Substitutions in a minibinder designed against holo-[acyl-carrier-protein] synthase

The target is bacterial holo-[acyl-carrier-protein] synthase.

Target sequence: MILGLGLDVAEIPRIRDSLARFGERFIRRVLTEAEAAGMPANDPASYVAARFAAKEAAAKALGTGFAQGVTQTSIEVVNLPSGAPQLRLHGKALEIASAMGVEKMHISLTHGRDIAAATVILEGAA

Starting binder sequence: SDEIEKALLKNPTIMDEFLAGLVDYPLSEELQELIWKVILNGKSDEERKKYLIEFFKKAKEKGVDLKKLIKDIYEEHKEEFEKALKQ

Computed backbone of the complex, before any changes:
């Protein structure tokens, strides 16, 4: 059963501007330590924008947004060896998903020249 | 300072320069979280304006002298603000 659905779009130029203006402080607020360690040297803005969109989509799917203790770092994107993205939830986000009965989380990421987009489906028992 | 206050809410360049000074201003952890709400959750200029107004209201409730705060940030970044105001 689908328990939640989220879709979000992040503008890559806006993320690039935020990276340039706020630097490490922006990174620490948006990315987990593991995600920050994975930032590519070339085109970090696209990488961050995709994860920014993913975290927004996940927060929408939870029904909370970034409220009730859910933060950007409560939601983590982990790449499988294949490169396929997966979600990992921490803290209050994990607690809320567990209380909803979430058993599987599905994520898809894409980006073009100027946008990154993410969709999240939270699935429970049939 | 009244003109700067009005410009903060109408001019995205002025707002962004103010936010850059605001993240370094010595404020409580609670107020710092509201500043980051503006930056992270403000997806449009209108949303940033909304969240910045919420920050000002809360800071005033917490006893922050808003005129002093704006003046201090303006003085520290004076050249950047004056450049942005002329555009």
């Amino acid at each position: 059963m689908i328990l939640g659905l989220g879709l979000d779009v992040a503008e890559i130029p806006r993320i690039r501007d935020s990276l340039a203006r706020f630097g490490e402080r922006f990174i620490r607020r948006v990315l987990t330590e593991a995600e920050a360690a994975g930032m590519p040297a070339n085109d970090p803005a696209s990488y961050v924008a995709a994860r920014f969109a993913a975290k927004e989509a996940a927060a929408k799917a939870l029904g909370t947004g970034f409220a009730q203790g859910v933060t950007q770092t409560s939601i983590e994107v982990v790449n499988l060896p294949s490169g396929a993205p997966q979600l990992r939830l921490h803290g209050k986000a994990l607690e809320i998903a567990s209380a909803m009965g979430v058993e599987k989380m599905h994520i898809s990421l894409t980006h073009g020249r100027d946008i990154a987009a993410a969709t999240v489906i939270l699935e429970g028992a049939a | 300072s009244d003109e700067i206050e009005k410009a903060l809410l109408k001019n995205p360049t002025i707002m962004d320069e103010f936010l850059a000074g605001l993240v370094d201003y010595p404020l409580s952890e609670e107020l710092q979280e509201l500043i980051w709400k503006v930056i992270l959750n403000g997806k449009s200029d209108e949303e940033r304006k909304k969240y910045l107004i919420e920050f000002f209201k809360k800071a005033k409730e917490k006893g922050v002298d808003l005129k002093k705060l704006i003046k201090d940030i303006y003085e520290e970044h004076k050249e950047e603000f004056e450049k942005a105001l002329k555009q």

All structures and binding effects described here come from computation rather than measurement.

The first candidate introduces A20D and W36F into the starting binder, the initial incumbent. Ala20, in helix 2, grazes target Phe22, while Trp36, in helix 3, lies against target Phe22, Arg25, Phe26 and Arg29. The pair is predicted to weaken binding greatly. Asp20 meets Phe22 and forms a salt bridge with target Arg21, which binder Glu17 relinquishes. Phe36 reaches only Phe26 and Arg29. Despite new contacts elsewhere, the smaller ring may leave too much of this patch uncovered, although Asp20 could share responsibility.

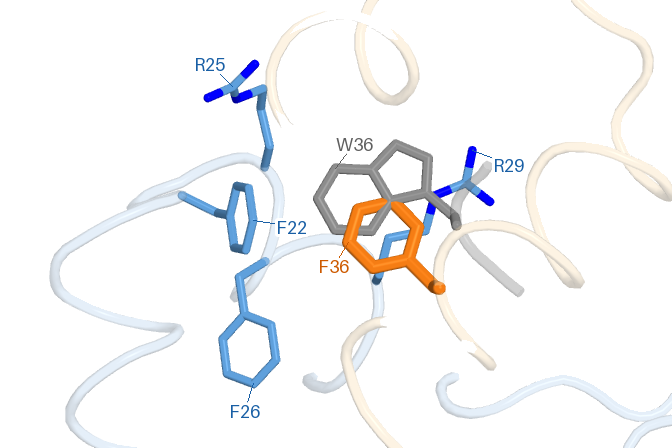
W36F beside target Phe22, Arg25, Phe26 and Arg29, with the old side chain in gray, the new one in orange and target residues in blue. Throughout, dashed lines are the polar contacts of just the one model drawn; the text goes by what most predictions agree on, which may be fewer bonds.

Candidate 2 combines E17D and L40F. Glu17, in helix 2, forms a salt bridge with target Arg21, and Leu40, in helix 3, rests on target Phe26. The modelled interface deteriorates. Asp17 keeps the bridge, while Phe40 touches target Phe26, Arg29, Val30, Phe52 and Gln72 and makes a backbone hydrogen bond to Arg14. These broader contacts do not explain the loss.

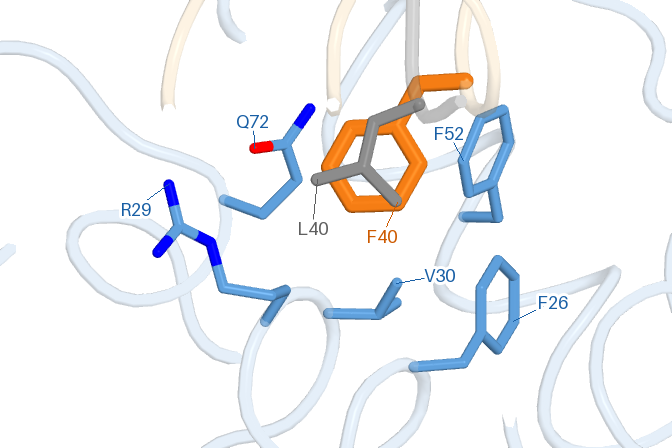
L40F with target Phe26, Arg29, Val30, Phe52 and Gln72.

E17F and A20S make up candidate 3, replacing the glutamate paired with target Arg21 and the alanine at the edge of target Phe22. Predicted binding is essentially unchanged, and the starting design stays. Phe17 only brushes Arg21, Ser20 makes marginal contact with target Arg21, Phe22 and Arg25, and the backbone of binder Ile39 gains a hydrogen bond to target Arg14. The Glu17 salt bridge appears dispensable, unless its loss is being offset.

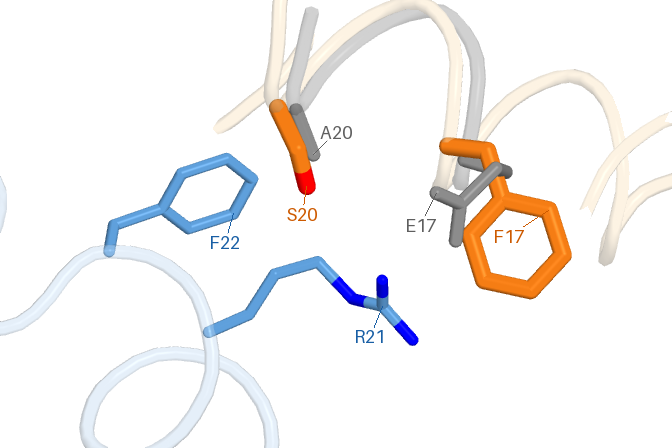
A20S and E17F near target Arg21 and Phe22.

In candidate 4, I39L alters a helix 3 residue lying against target Phe22 and Phe26, and R48I removes a helix 4 charge close to the like charge of target Arg14. Together they are predicted to impair binding severely. The binder cannot be placed reliably, so no new contacts can be assigned. Any relief of repulsion may be outweighed by a poorer fit at position 39 or by disturbance of helix 4.

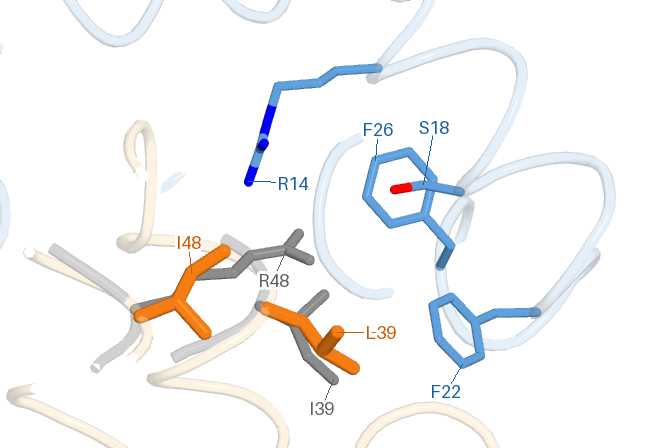
I39L and R48I with target Arg14, Ser18, Phe22 and Phe26.

Candidate 5 carries A20V and E33R. Ala20 has only slight contact with target Phe22, and Glu33, in helix 3, forms a salt bridge with target Arg29. The modelled interface improves, and this candidate becomes the incumbent. Val20 sits against Phe22, plausibly because its branched hydrocarbon fills space that alanine leaves open. Arg33 merely skims target Arg29 and Thr71, but binder Glu29 now bridges to that arginine, which may compensate. The separate contributions are unresolved.

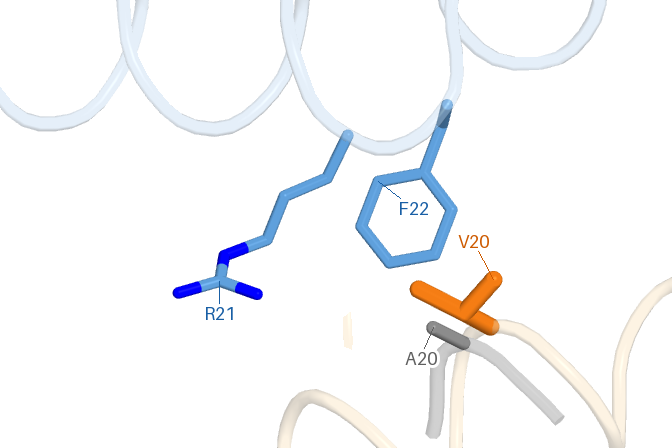
A20V beside target Arg21 and Phe22.

Candidate 6 adds Q32F and W36K to the new incumbent. Both fall in helix 3, where Gln32 grazes target Arg29 and Trp36 covers target Phe22, Arg25, Phe26 and Arg29. Predicted binding weakens sharply, and no dependable arrangement of the complex emerges. Lysine would replace a broad ring with a positive charge between arginines, a likely mismatch, though the effect of Phe32 is unknown.

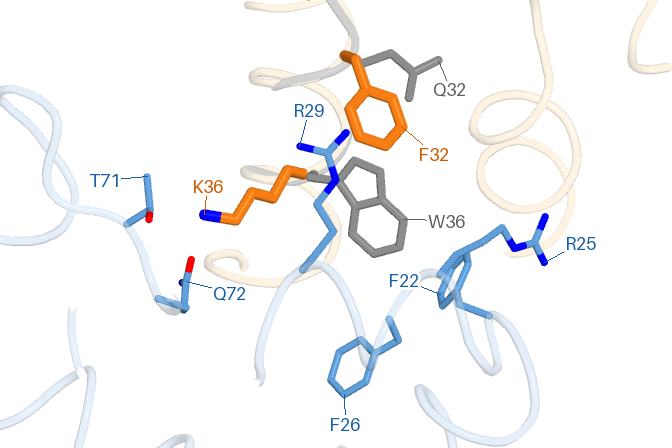
W36K and Q32F laid onto the earlier design's pose, with target Phe22, Arg25, Phe26, Arg29, Thr71 and Gln72.

The substitutions in candidate 7 are D16W and R33N. Asp16, in helix 2, lies against target Arg21 and forms a salt bridge with it, while Arg33 lightly touches target Arg29 and Thr71. This combination is predicted to strengthen binding, and the new incumbent carries Trp16, Val20 and Asn33. Trp16 contacts both Arg21 and Phe22 of the target, and Asn33 hydrogen-bonds to Arg29. An indole suits both an arginine's flat face and an aromatic neighbor, and a neutral amide avoids setting like charges together. Either change, or both, could account for the gain.

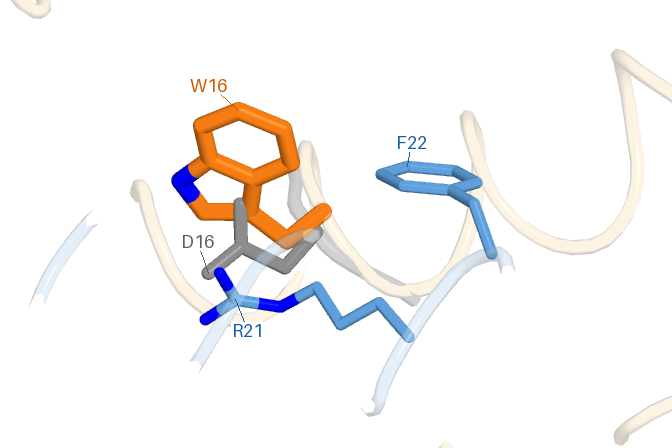
D16W beside target Arg21 and Phe22.

Candidate 8 pairs L19F with L40M. Leu19, in helix 2, contacts target Phe22, and Leu40 contacts target Phe26. The modelled interface deteriorates markedly. Phe19 stays on Phe22, but Met40 leaves Phe26 for target Phe52 and Gln72. Binder Asn41 loses a hydrogen bond to Gln72, and binder Lys43 loses its salt bridge to target Asp8, suggesting that the end of helix 3 and the following loop are unsettled.

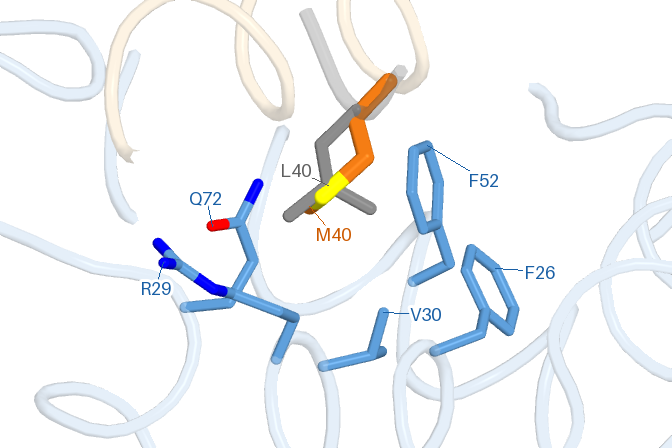
L40M with target Phe26, Arg29, Val30, Phe52 and Gln72.

D24E and I39M come next, in candidate 9. Asp24, in helix 2, forms a salt bridge with target Arg25, and Ile39 rests on target Phe22. A large loss of binding is predicted, with the binder's position left uncertain. Charge and hydrophobicity are preserved, so the longer, more flexible side chains may simply fit less well; which matters more is unclear.

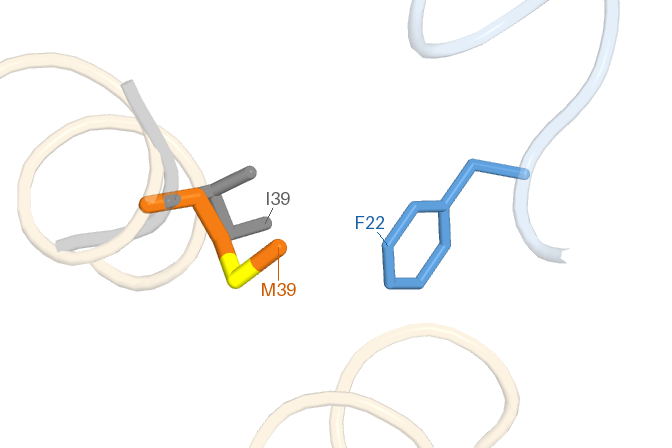
I39M beside target Phe22.

Candidate 10 contains V20A and G42A. Val20 lies against target Arg21 and Phe22, and Gly42, in the loop after helix 3, is just within reach of target Arg14. The substitutions are predicted to impair binding. Ala42 remains peripheral, while Ala20 retains only Arg21, and binder Leu19 also parts from Phe22. Binder Glu17 regains its bridge to Arg21 and binder Asn41 meets target Phe66, but these may not make up for poorer coverage of Phe22. Replacing a loop glycine could carry its own cost.

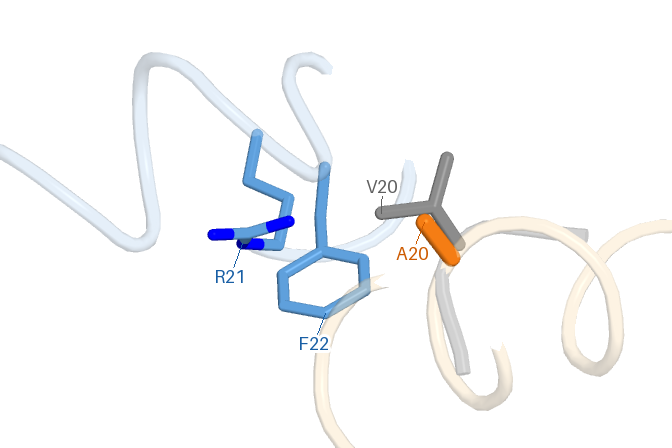
V20A near target Arg21 and Phe22.

Candidate 11 exchanges two tryptophans through W16F and W36K. Trp16 contacts target Arg21 and Phe22, and Trp36 spans target Phe22, Arg25, Phe26 and Arg29. The modelled interface deteriorates greatly, and the binder adopts a different pose. Phe16 moves onto Phe22, Arg25 and Arg29, while Lys36 lies against target Asp17. The ring thus occupies part of the surface that Trp36 vacates, consistent with that patch preferring an aromatic group to a positive charge.

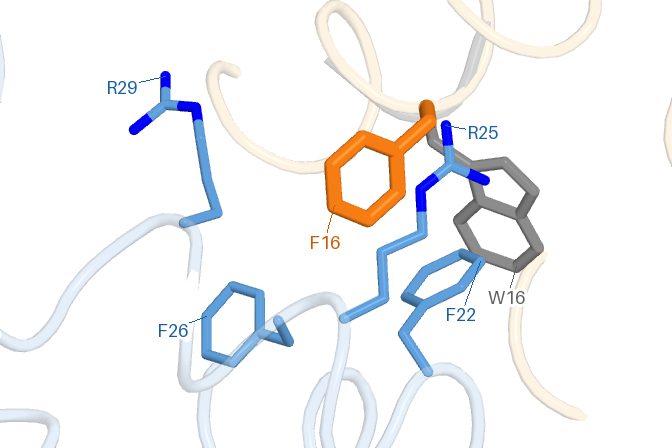
W16F with target Phe22, Arg25, Phe26 and Arg29, the old binder laid onto the new pose.

In candidate 12, W16F is accompanied by N33H. Trp16 sits against target Arg21 and Phe22, and Asn33 hydrogen-bonds to target Arg29. Binding is predicted to weaken substantially. Phe16 keeps the same partners and binder Glu17 bridges to Arg21, but His33 only brushes Arg29. The lost hydrogen bond and the smaller ring at position 16 are both plausible causes, though the contact changes look modest for so large an effect.

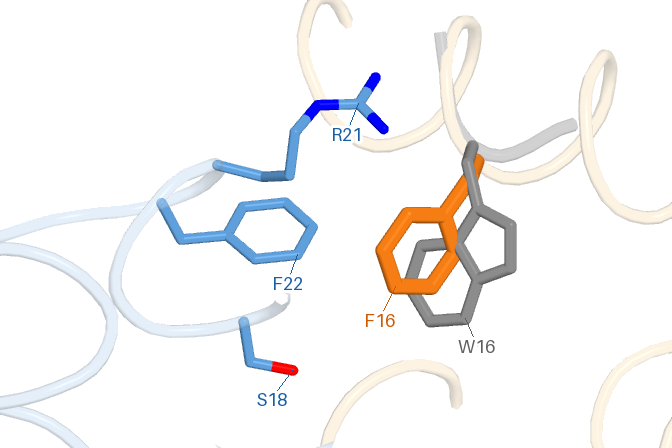
W16F beside target Ser18, Arg21 and Phe22.

Candidate 13 applies D24S and N33F to the aspartate paired with target Arg25 and the asparagine bonded to target Arg29. The modelled interface deteriorates. Ser24 scarcely reaches Arg25, and Phe33 has no persistent target contact. Each arginine loses a polar partner, which probably explains the decline without showing which loss costs more.

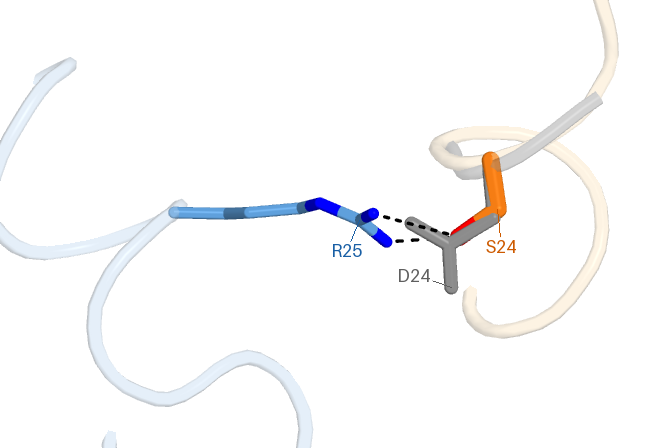
D24S near target Arg25.

L40Y and R48K define candidate 14. Leu40 rests on target Phe26, and Arg48 lies near target Arg14. The pair is predicted to impair binding heavily. Lys48 preserves the like-charge approach. Tyr40 contacts target Phe26, Val30, Phe52 and Gln72, with a backbone hydrogen bond to Arg14. Meanwhile binder Val20, Asn41 and Lys43 lose their links to target Phe22, Gln72 and Asp8, respectively. The bulky ring may gain its contacts by displacing the binder elsewhere.

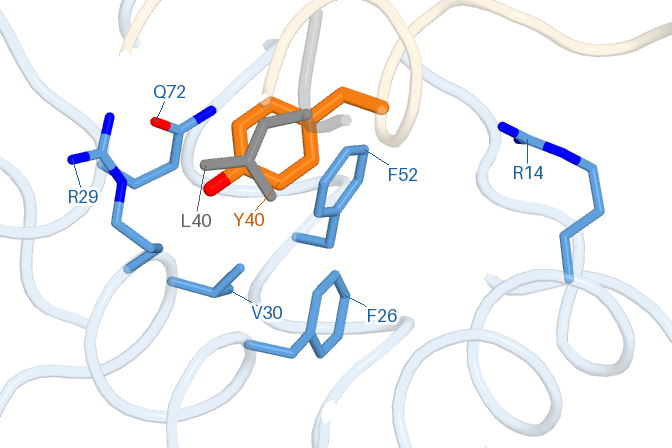
L40Y with target Arg14, Phe26, Arg29, Val30, Phe52 and Gln72.

Candidate 15 changes the same positions with L40A and R48M, again replacing the leucine on target Phe26 and the arginine near target Arg14. Predicted binding falls steeply, and the complex has no well-defined geometry. Alanine is probably too short to cover Phe26. Taken with the larger replacements, this suggests that position 40 depends on shape as well as hydrophobicity, although Met48 may contribute.

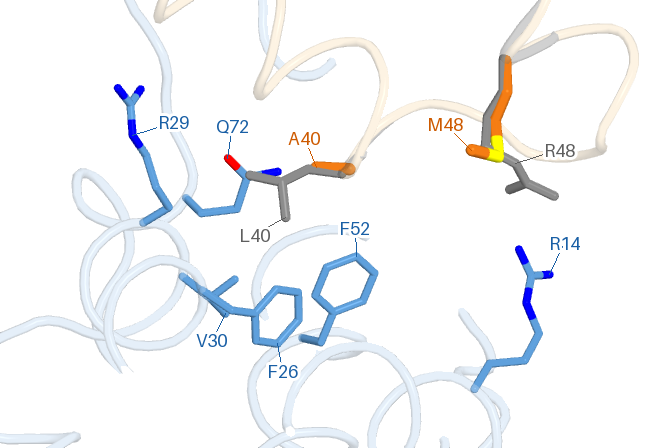
L40A and R48M laid onto the earlier design's pose, with target Arg14, Phe26, Arg29, Val30, Phe52 and Gln72.

Candidate 16 joins V23F to L40T. Val23, in helix 2, contacts target Phe22 and Arg25, while Leu40 contacts target Phe26. These substitutions are predicted to weaken binding drastically, and the binder finds no convincing placement. Phenylalanine could crowd the space that valine occupies, and the shorter, more polar threonine is unlikely to reproduce leucine's fit.

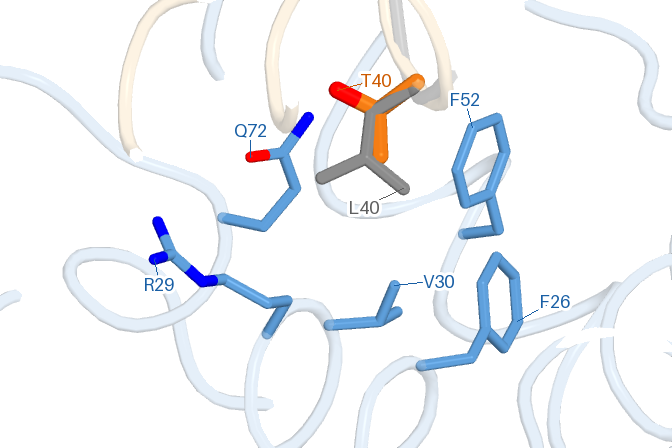
L40T laid onto the earlier design's pose, with target Phe26, Arg29, Val30, Phe52 and Gln72.

Candidate 17 combines I4L with W36K. Ile4, in helix 1, has no lasting contact with the target, whereas Trp36 covers target Phe22, Arg25, Phe26 and Arg29. The modelled interface deteriorates severely, leaving no trustworthy pose. Because I4L is conservative and outside the interface, Lys36 is the likely cause, in keeping with the other candidates that remove this tryptophan.

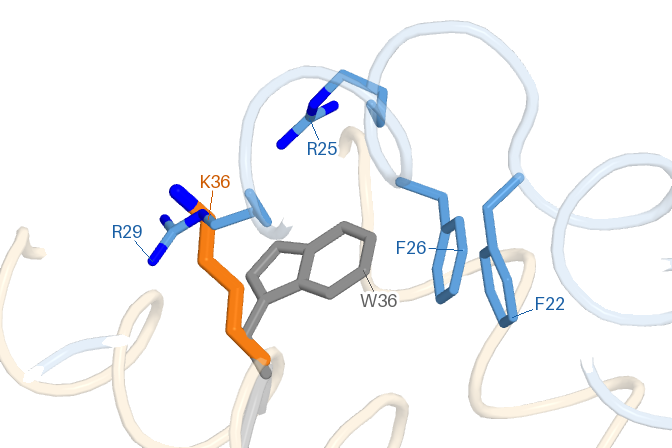
W36K laid onto the earlier design's pose, with target Phe22, Arg25, Phe26 and Arg29.

The best design overall is candidate 7, which differs from the start by D16W, A20V and E33N. Its interface is modelled with confidence, and it is predicted to bind far more strongly than the starting binder.

Final binder sequence: SDEIEKALLKNPTIMWEFLVGLVDYPLSEELQNLIWKVILNGKSDEERKKYLIEFFKKAKEKGVDLKKLIKDIYEEHKEEFEKALKQ

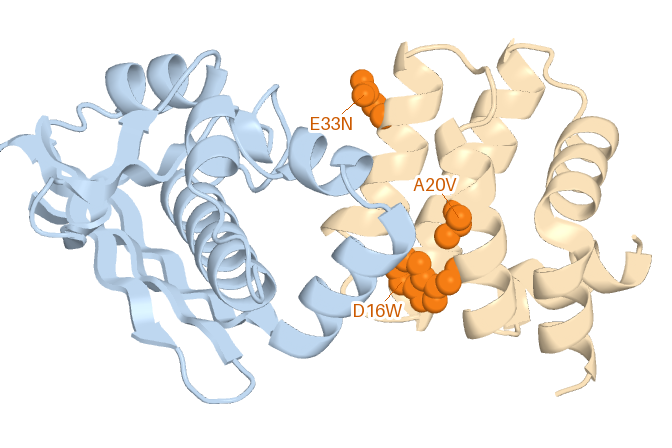
The whole final complex, with the target in pale blue, the binder in pale orange and the side chains that differ from the start as orange spheres.

The predictions favor a binder that covers target Phe22 and Phe26, and the arginines beside them, with closely fitting nonpolar side chains from helices 2 and 3. Tryptophan at binder position 36 has the strongest support. Tryptophan at 16 and valine at 20 extend coverage of target Arg21 and Phe22, while Leu19, Val23 and Ile39 surround Phe22 and Leu40 meets Phe26. Around this core, the favored polar partners are binder Asp24 for target Arg25, Asn33 for Arg29, Asn41 for Gln72, and Lys43 for Asp8 and Glu56.

The predictions argue against lysine or a smaller ring at binder position 36, against reshaping positions 39 and 40 even conservatively, and against removing the polar partners of target Arg25 and Arg29 together. Binder Arg48 remains near target Arg14, but it is replaced only alongside changes at 39 or 40, so the value of removing that charge is unknown. Since every candidate carries paired substitutions, these preferences for individual positions remain inferences.